Shaping a minibinder against molybdenum cofactor guanylyltransferase protein B

The starting design is a 93-residue minibinder that lays two helices against its target, molybdenum cofactor guanylyltransferase protein B.

Target sequence: MKRKIIAFSGPSNSGKTTLITKIANKFIQEGLKILIIKHDPSDKAQFDFNGKDSFKFFQTGAEVMVLSPTRTTFFSHQQRNILESLKMIDDFDLCMVEGLKNLDLPRISVFCKKIDEDYFAFSNAIASYEKIEYKNLQWLDLNDLESICAYILKNAKNL

Starting binder: SAQELYERLERLIMRLGREIARSPNADQAHQEAARAILVAAGRAEENNDLEELRRLERMAREMLRYVREGDDGDGGRRRRFRFDLDSDDDDDR

Computed backbone of the complex, before any changes:
């Protein structure tokens, strides 16, 4: 497996995070290295809290790296685009991107409820429970994780 | 601002994609062109290129008119559509 990339879209509560998590779990159990990049345009993500040494260090404006026995955590003040981010982390088989609709990537739009046709311009496939038939769009059955994973392996873009 | 023009154009492209999916006047080439406009719009916003963003918006509006009306040159009068785009779409954050 070489460094490949595919993107996911959908409205809030469309099930895209749930689907990405299921796909990642399955591929990791199969021995693949998975990278996930999530677009956070409203700057809502929070991963540290007041009172921790790492939080105190980060508040100085410094870059912070925490080396734990089972993981590494990196806190950065720098804004990076996807290309810069992929230069930092290049040891993966598949990168799954949540959002960033203006990237030229193969893209699955996810709808666990109502299908929103506003997502069709930048979609290659629609993952939904109800079968759809739209020209130029592949339907993926949300009940069939195996077939979604097969689609990803076939259609993800080589980096 | 470039951000405001980009967000307006993004909403227009989402509308255009829906119309392309439904229109007998449109095919995969129109979908690929609409996607290319959105990719170019992202670059133009990063570069604060207001002129390019306006040019891309004009292209998207012309494509939308074609997709809705088809080739109206058969003697019909050409129409311009104004679209009141919903400004509240913030999905994929």
């Amino acid at each position: 497996m070489k460094r490949k990339i595919i993107a996911f879209s959908g409205p809030s509560n469309s099930g895209k995070t749930t689907l990405i998590t299921k796909i990642a779990n399955k591929f990791i159990q199969e021995g693949l290295k998975i990278l996930i990049i999530k677009h956070d345009p409203s700057d809502k993500a929070q991963f540290d809290f007041n009172g921790k040494d790492s939080f105190k260090f980060f508040q100085t404006g410094a870059e912070v790296m925490v080396l734990s026995p089972t993981r590494t955590t990196f806190f950065s003040h720098q804004q990076r685009n996807i290309l810069e981010s992929l230069k930092m982390i290049d040891d993966f088989d598949l990168c799954m991107v949540e959002g960033l609709k203006n990237l030229d990537l193969p893209r699955i739009s996810v709808f666990c409820k109502k299908i929103d046709e506003d997502y069709f311009a930048f979609s290659n496939a629609i993952a939904s429970y109800e079968k759809i038939e739209y020209k130029n769009l592949q339907w993926l059955d949300l009940n069939d994780l195996e077939s979604i994973c097969a689609y990803i392996l076939k259609n993800a873009k080589n980096l | 601002s470039a951000q405001e023009l980009y967000e307006r154009l993004e909403r227009l492209i989402m509308r255009l994609g829906r119309e392309i999916a439904r229109s007998p006047n449109a095919d995969q080439a129109h979908q690929e062109a609409a996607r290319a406009i959105l990719v170019a719009a992202g670059r133009a916003e990063e570069n604060n290129d207001l002129e390019e963003l306006r040019r891309l918006e004009r292209m998207a509006r012309e494509m939308l008119r074609y997709v809705r009306e088809g080739d109206d040159g058969d003697g019909g009068r050409r129409r311009r559509f104004r679209f009141d785009l919903d400004s509240d779409d913030d999905d994929d954050r």

On the binder's first helix, Met14 nestles against target Asp118, Tyr119 and Phe122, with salt bridges on either side. On the second, Arg35 hydrogen-bonds to target Asn124 and the Leu105 backbone, while Leu38 rests on target Lys101 and Asn102. All structures and binding effects here are computed, so experiments might disagree. Each round makes replacements in the template, the best binder so far, and only an improvement is carried forward.

Is binding impaired by P24V, at a loop proline with no lasting target contact? No, it is predicted to be preserved. Val24 only grazes target Lys135, and some first-helix contacts drop away at no evident cost.

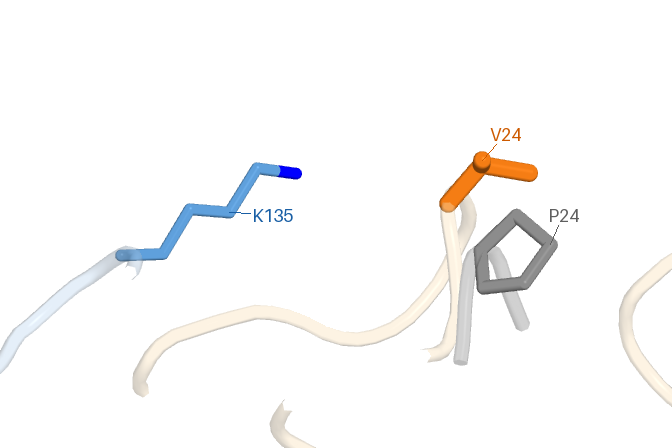
P24V beside target Lys135, with the old side chain gray, the new one orange and target residues blue. The close-ups each come from a single predicted structure, whose polar contacts are dashed; the text follows the consensus of the predictions, so the two can differ.

Is there any benefit from R18Y/G42Q, where first-helix Arg18 lies on target Glu117 and pairs with Asp118, and second-helix Gly42 skims target Asn102? None; the pair is a predicted liability. The variant has no reliable placement. A lost salt bridge or crowding at position 42 could be responsible.

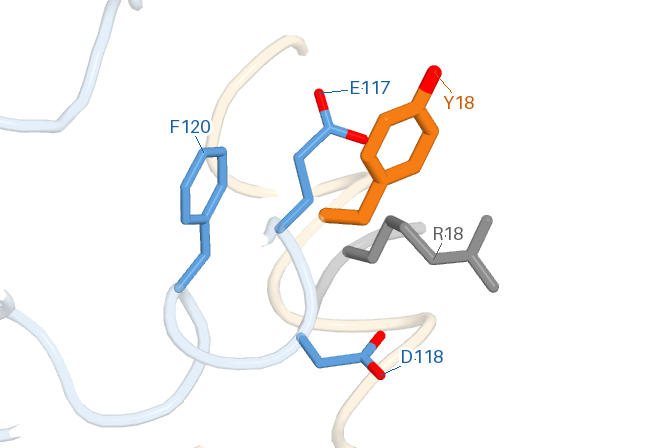
R18Y with target Glu117, Asp118 and Phe120.

Is Q31K worth synthesizing for tighter binding, given that second-helix Gln31 hydrogen-bonds to the target's Phe120 backbone? Probably not; modelled binding looks unchanged. Lys31 leans on target Ala121 and bonds to the Ser123 and Asn136 backbones, apparently an even trade.

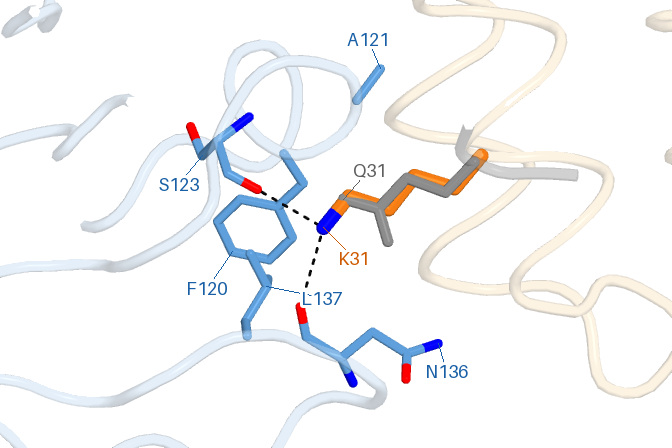
Q31K with target Phe120, Ala121, Ser123 and Asn136.

Does binding suffer from D91N, at a tail aspartate that brushes target Ser12? No, it holds in the prediction. Asn91 makes no stable contact, suggesting that this charge matters little.

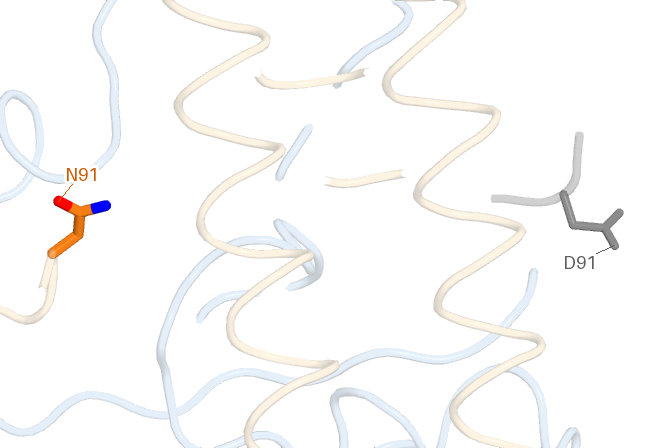
D91N, with the old binder laid onto the new pose.

Does anything come of R93M, which removes a terminal arginine near the similarly charged target Lys44? No benefit and no harm are predicted. Met93 finds no partner, and any repulsion at this loop position was probably minor.

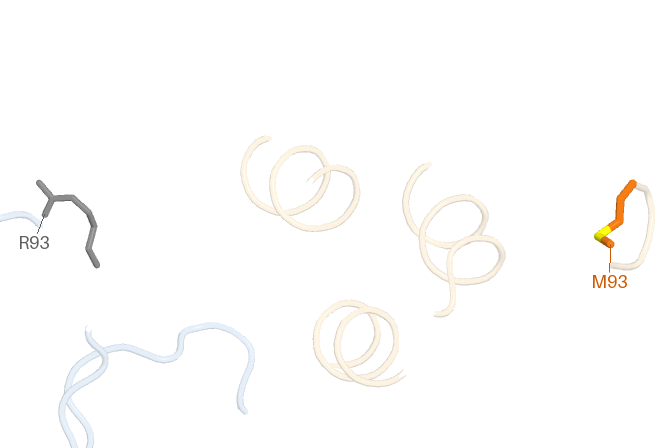
R93M, with the old binder superimposed on the new pose.

Is P24D worth making, at the loop proline that stays clear of the target? Probably not; computed binding is about the same. Asp24 only brushes target Lys135, forming no salt bridge despite their opposite charges.

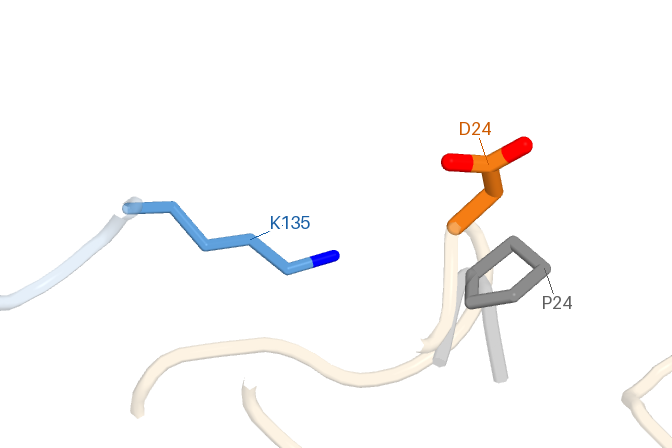
P24D beside target Lys135.

Is binding impaired by G17K, at a first-helix glycine lightly touching target Glu117, Phe120 and Ala121? Yes, severely, in the prediction. No dependable pose emerges, and a long lysine probably cannot fit where the two proteins' helices come so close.

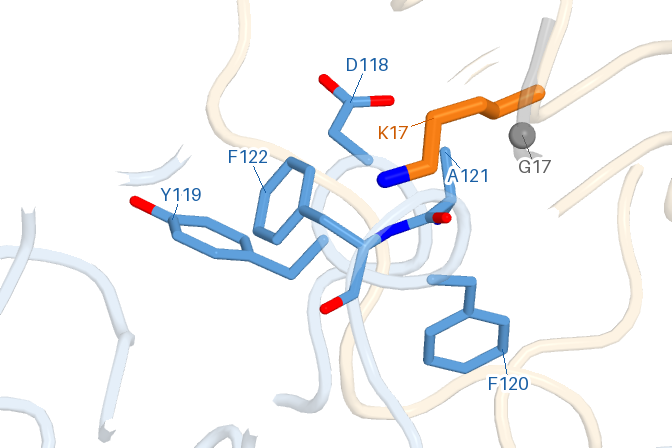
G17K laid onto the earlier pose, with target Asp118 through Phe122.

Is there any benefit from I20L, at a first-helix isoleucine that just reaches target Lys135? Neither benefit nor harm is expected. Leu20 has no lasting contact, and the few interactions lost elsewhere seem dispensable.

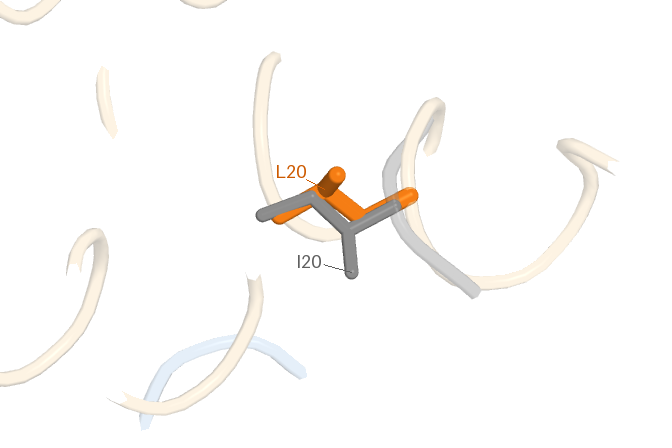
Close-up of I20L.

Is E10D/Q28L worth synthesizing, when first-helix Glu10 lies against target Lys101 in a salt bridge and second-helix Gln28 rests on target Asn136? Yes, likely so: predicted binding improves, and this becomes the template. Asp10 keeps the bridge and Leu28 the packing, while binder Ile13 gains contact with target Phe122 and binder Met14 with target Lys101. The shorter acid may let the helix settle closer, though neither replacement is tested alone.

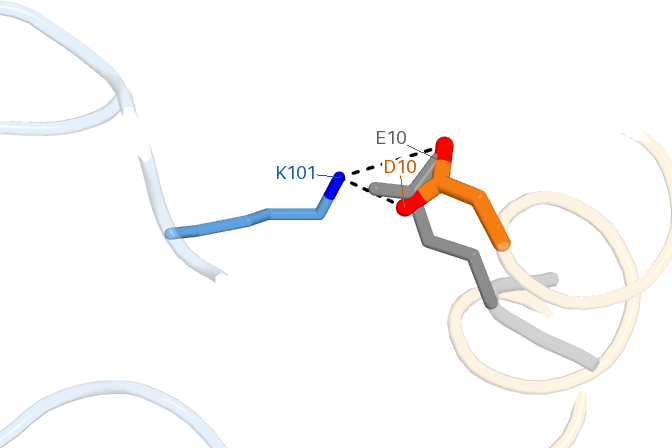
E10D beside target Lys101.

Is binding weakened by V39I, at a second-helix valine resting on target Asp104? Not at all; it is predicted to strengthen, and Ile39 joins the template. It touches both Leu103 and Asp104 of the target, so its extra methyl group plausibly fills spare room.

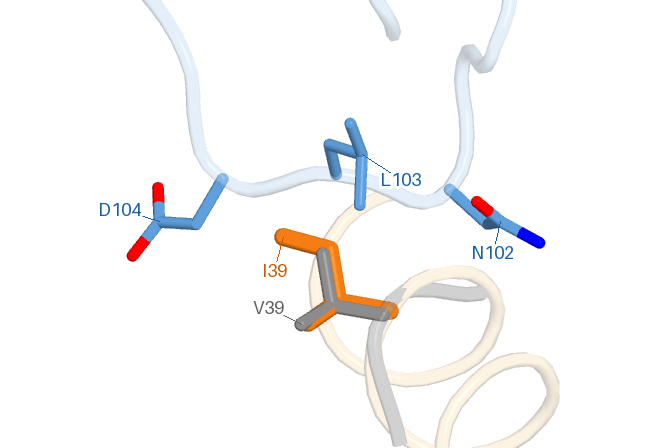
V39I with target Asn102, Leu103 and Asp104.

Is there any gain from D10L/D27S, where Asp10 pairs with target Lys101 and loop residue Asp27 grazes target Lys135? None; it is a large predicted liability. Leu10 scarcely reaches Lys101, binder Met14 loses that lysine too, and Ser27 has no stable contact. The broken salt bridge is the likelier cause, although this round does not isolate it.

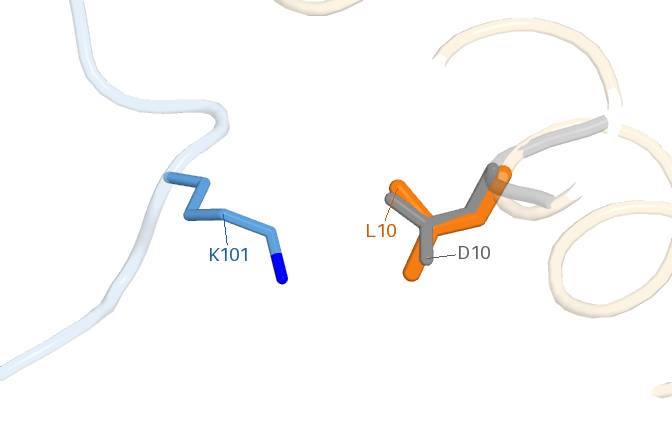
D10L beside target Lys101.

Is R35M/I39V worth making, given that Arg35 bonds to target Leu105 and Asn124 and lies on Phe122 near Arg107, while Ile39 covers target Leu103 and Asp104? No, it is expected to bind far worse, and its placement is uncertain. Valine undoes an earlier gain, and methionine cannot supply arginine's hydrogen bonds, which may outweigh any relief from charge repulsion.

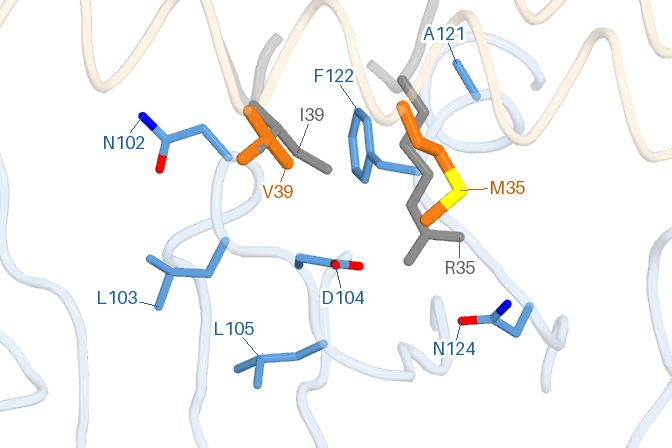
R35M/I39V with target Leu103, Asp104, Leu105, Phe122 and Asn124.

Is binding impaired by Y6F/Q31W, where first-helix Tyr6 hydrogen-bonds to target Asn102 and Gln31 now rests on target Ala121? Yes, predicted binding falls sharply. With no trustworthy pose, the missing hydroxyl and the bulky tryptophan both remain suspects.

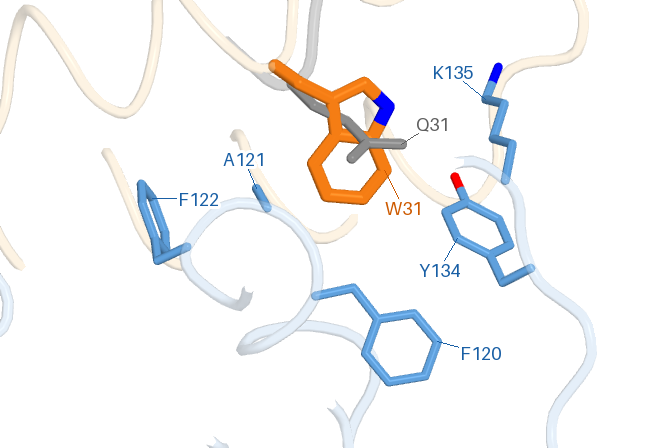
Q31W with target Phe120, Ala121, Phe122 and Tyr134.

Is there any benefit from G17S, at the glycine now skimming target Glu117, Asp118 and Ala121? Yes, a large predicted benefit, and Ser17 enters the template. It fits against target Asp118 and hydrogen-bonds to the backbone at Glu117, Asp118, Phe120 and Ala121. Serine seems small enough for a gap that lysine could not enter, while offering a hydroxyl that glycine lacks.

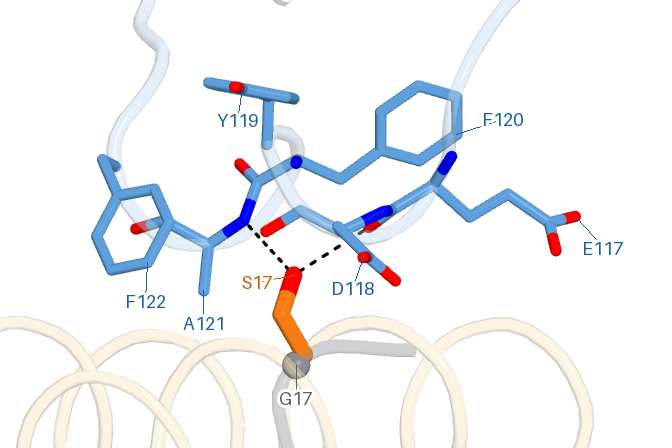
G17S with target Glu117 through Phe122.

Is I13T/A26G/Q31L/L85Y worth synthesizing, when Ile13 touches target Phe122, loop Ala26 grazes target Lys135, Gln31 meets target Ala121 and bonds to Tyr134, and tail Leu85 has no regular partner? Yes, likely so; modelled binding improves, and all four pass into the template. Leu31 lies against target Ala121 and Tyr134, while Thr13, Gly26 and Tyr85 behave much like their predecessors. Nonpolar packing at position 31 may help, but the credit cannot be separated.

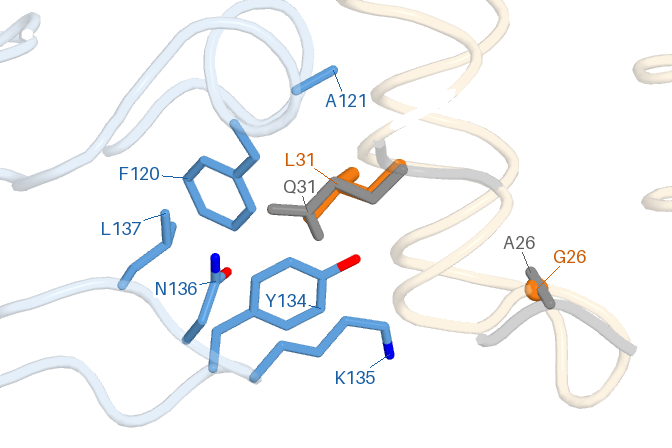
Q31L/A26G with target Ala121, Tyr134, Lys135 and Asn136.

Does binding suffer from M14D/I39Q, with Met14 seated among target Lys101, Asp118, Tyr119 and Phe122, and Ile39 on target Leu103 and Asp104? Yes, greatly, according to the prediction, and no convincing pose remains. Both replacements make nonpolar contacts polar, and Asp14 might also repel target Asp118.

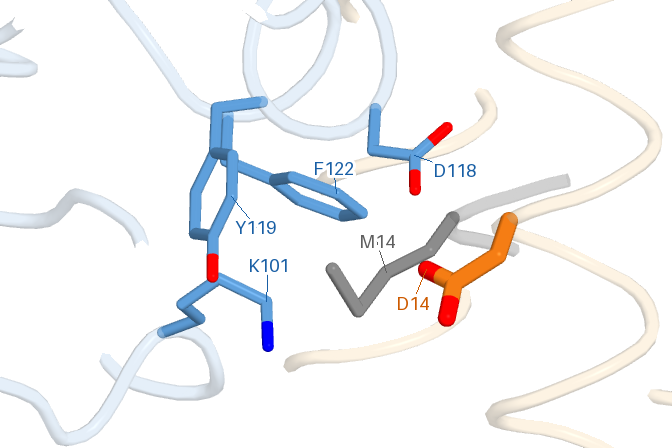
M14D laid onto the earlier pose, with target Lys101, Asp118, Tyr119 and Phe122.

Is anything gained by T13I/S17G/L28Q/I39R, whose old residues respectively meet target Phe122, the backbone around Asp118, Asn136, and Leu103 with Asp104? Nothing; it is a major predicted liability. The binder shifts, and its Met14 leaves target Phe122, although Ile13 stays there. Gly17 only grazes target Ala121, Gln28 loses contact, and Arg39 keeps just target Asp104. Losing serine's hydrogen bonds probably contributes heavily, given its earlier effect alone.

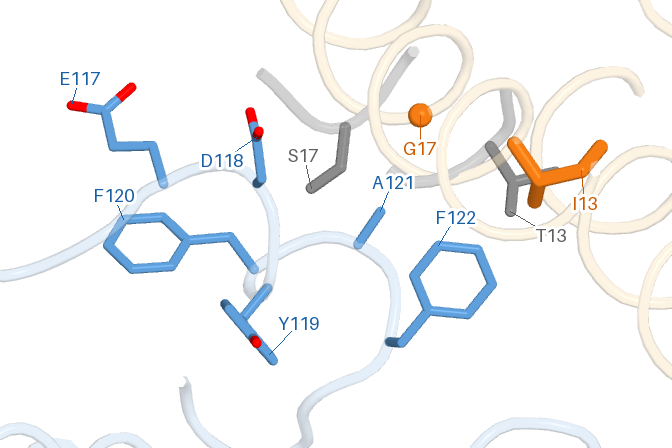
S17G/T13I with target Glu117 through Phe122.

Is D27P/L28M/L31I/A34S worth making, where Asp27 brushes target Lys135, Leu28 rests on target Asn136, Leu31 covers target Ala121 and Tyr134, and second-helix Ala34 skims target Ala121 and Phe122? No, it is predicted to bind worse. Pro27 has no stable contact, Met28 moves to target Lys135, Ile31 adds that same lysine, and Ser34 remains marginal. These contacts do not clearly explain the decline.

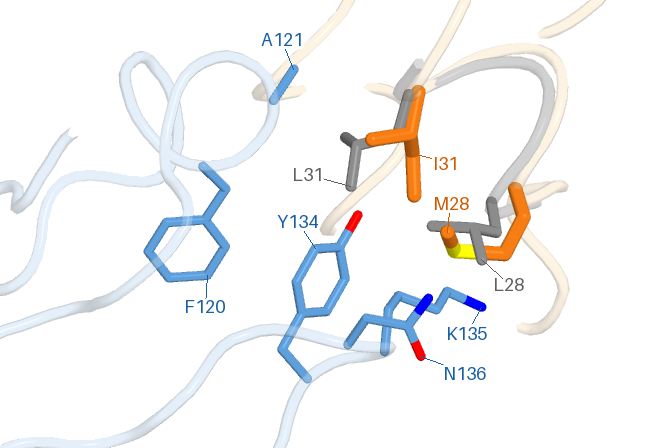
L31I/L28M with target Ala121, Tyr134, Lys135 and Asn136.

The best design overall carries E10D/I13T/G17S/A26G/Q28L/Q31L/V39I/L85Y and is predicted to bind far better than the start, with a confidently modelled interface.

Its sequence: SAQELYERLDRLTMRLSREIARSPNGDLAHLEAARAILIAAGRAEENNDLEELRRLERMAREMLRYVREGDDGDGGRRRRFRFDYDSDDDDDR

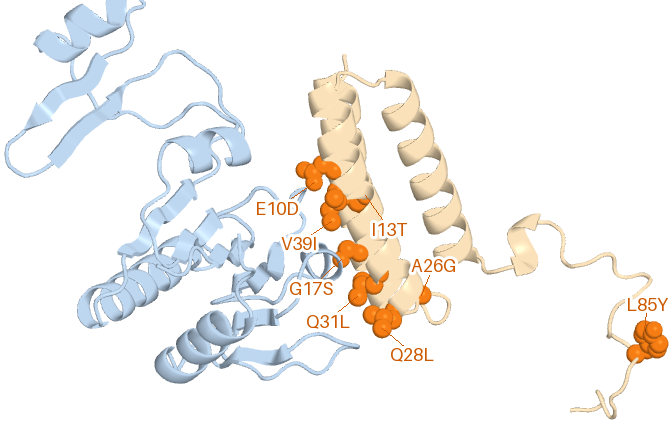
The final complex, with the target pale blue, the binder pale orange and side chains that differ from the start as orange spheres.

The predictions favor a first helix fitted closely to the target's stretch from Glu117 to Phe122. The clearest preference is for a small hydrogen-bonding serine at binder position 17. Around it, the favored design has nonpolar Met14, an acid at position 10 facing target Lys101, arginines at 18 and 22 facing target Asp118 and Glu117, and Tyr6 bonding to target Asn102.

On the second helix, the predictions favor isoleucine over valine at 39, alongside leucines at 28, 31 and 38 and hydrogen-bonding Arg35. Apart from positions 17 and 39, these preferences rest on grouped replacements or on contacts alone. They argue against a long side chain at 17, polar residues at 14 and 39, and giving up the salt bridges or the hydrogen bonds from positions 6 and 35. The replacements tried at peripheral positions 20, 24, 91 and 93 make little predicted difference.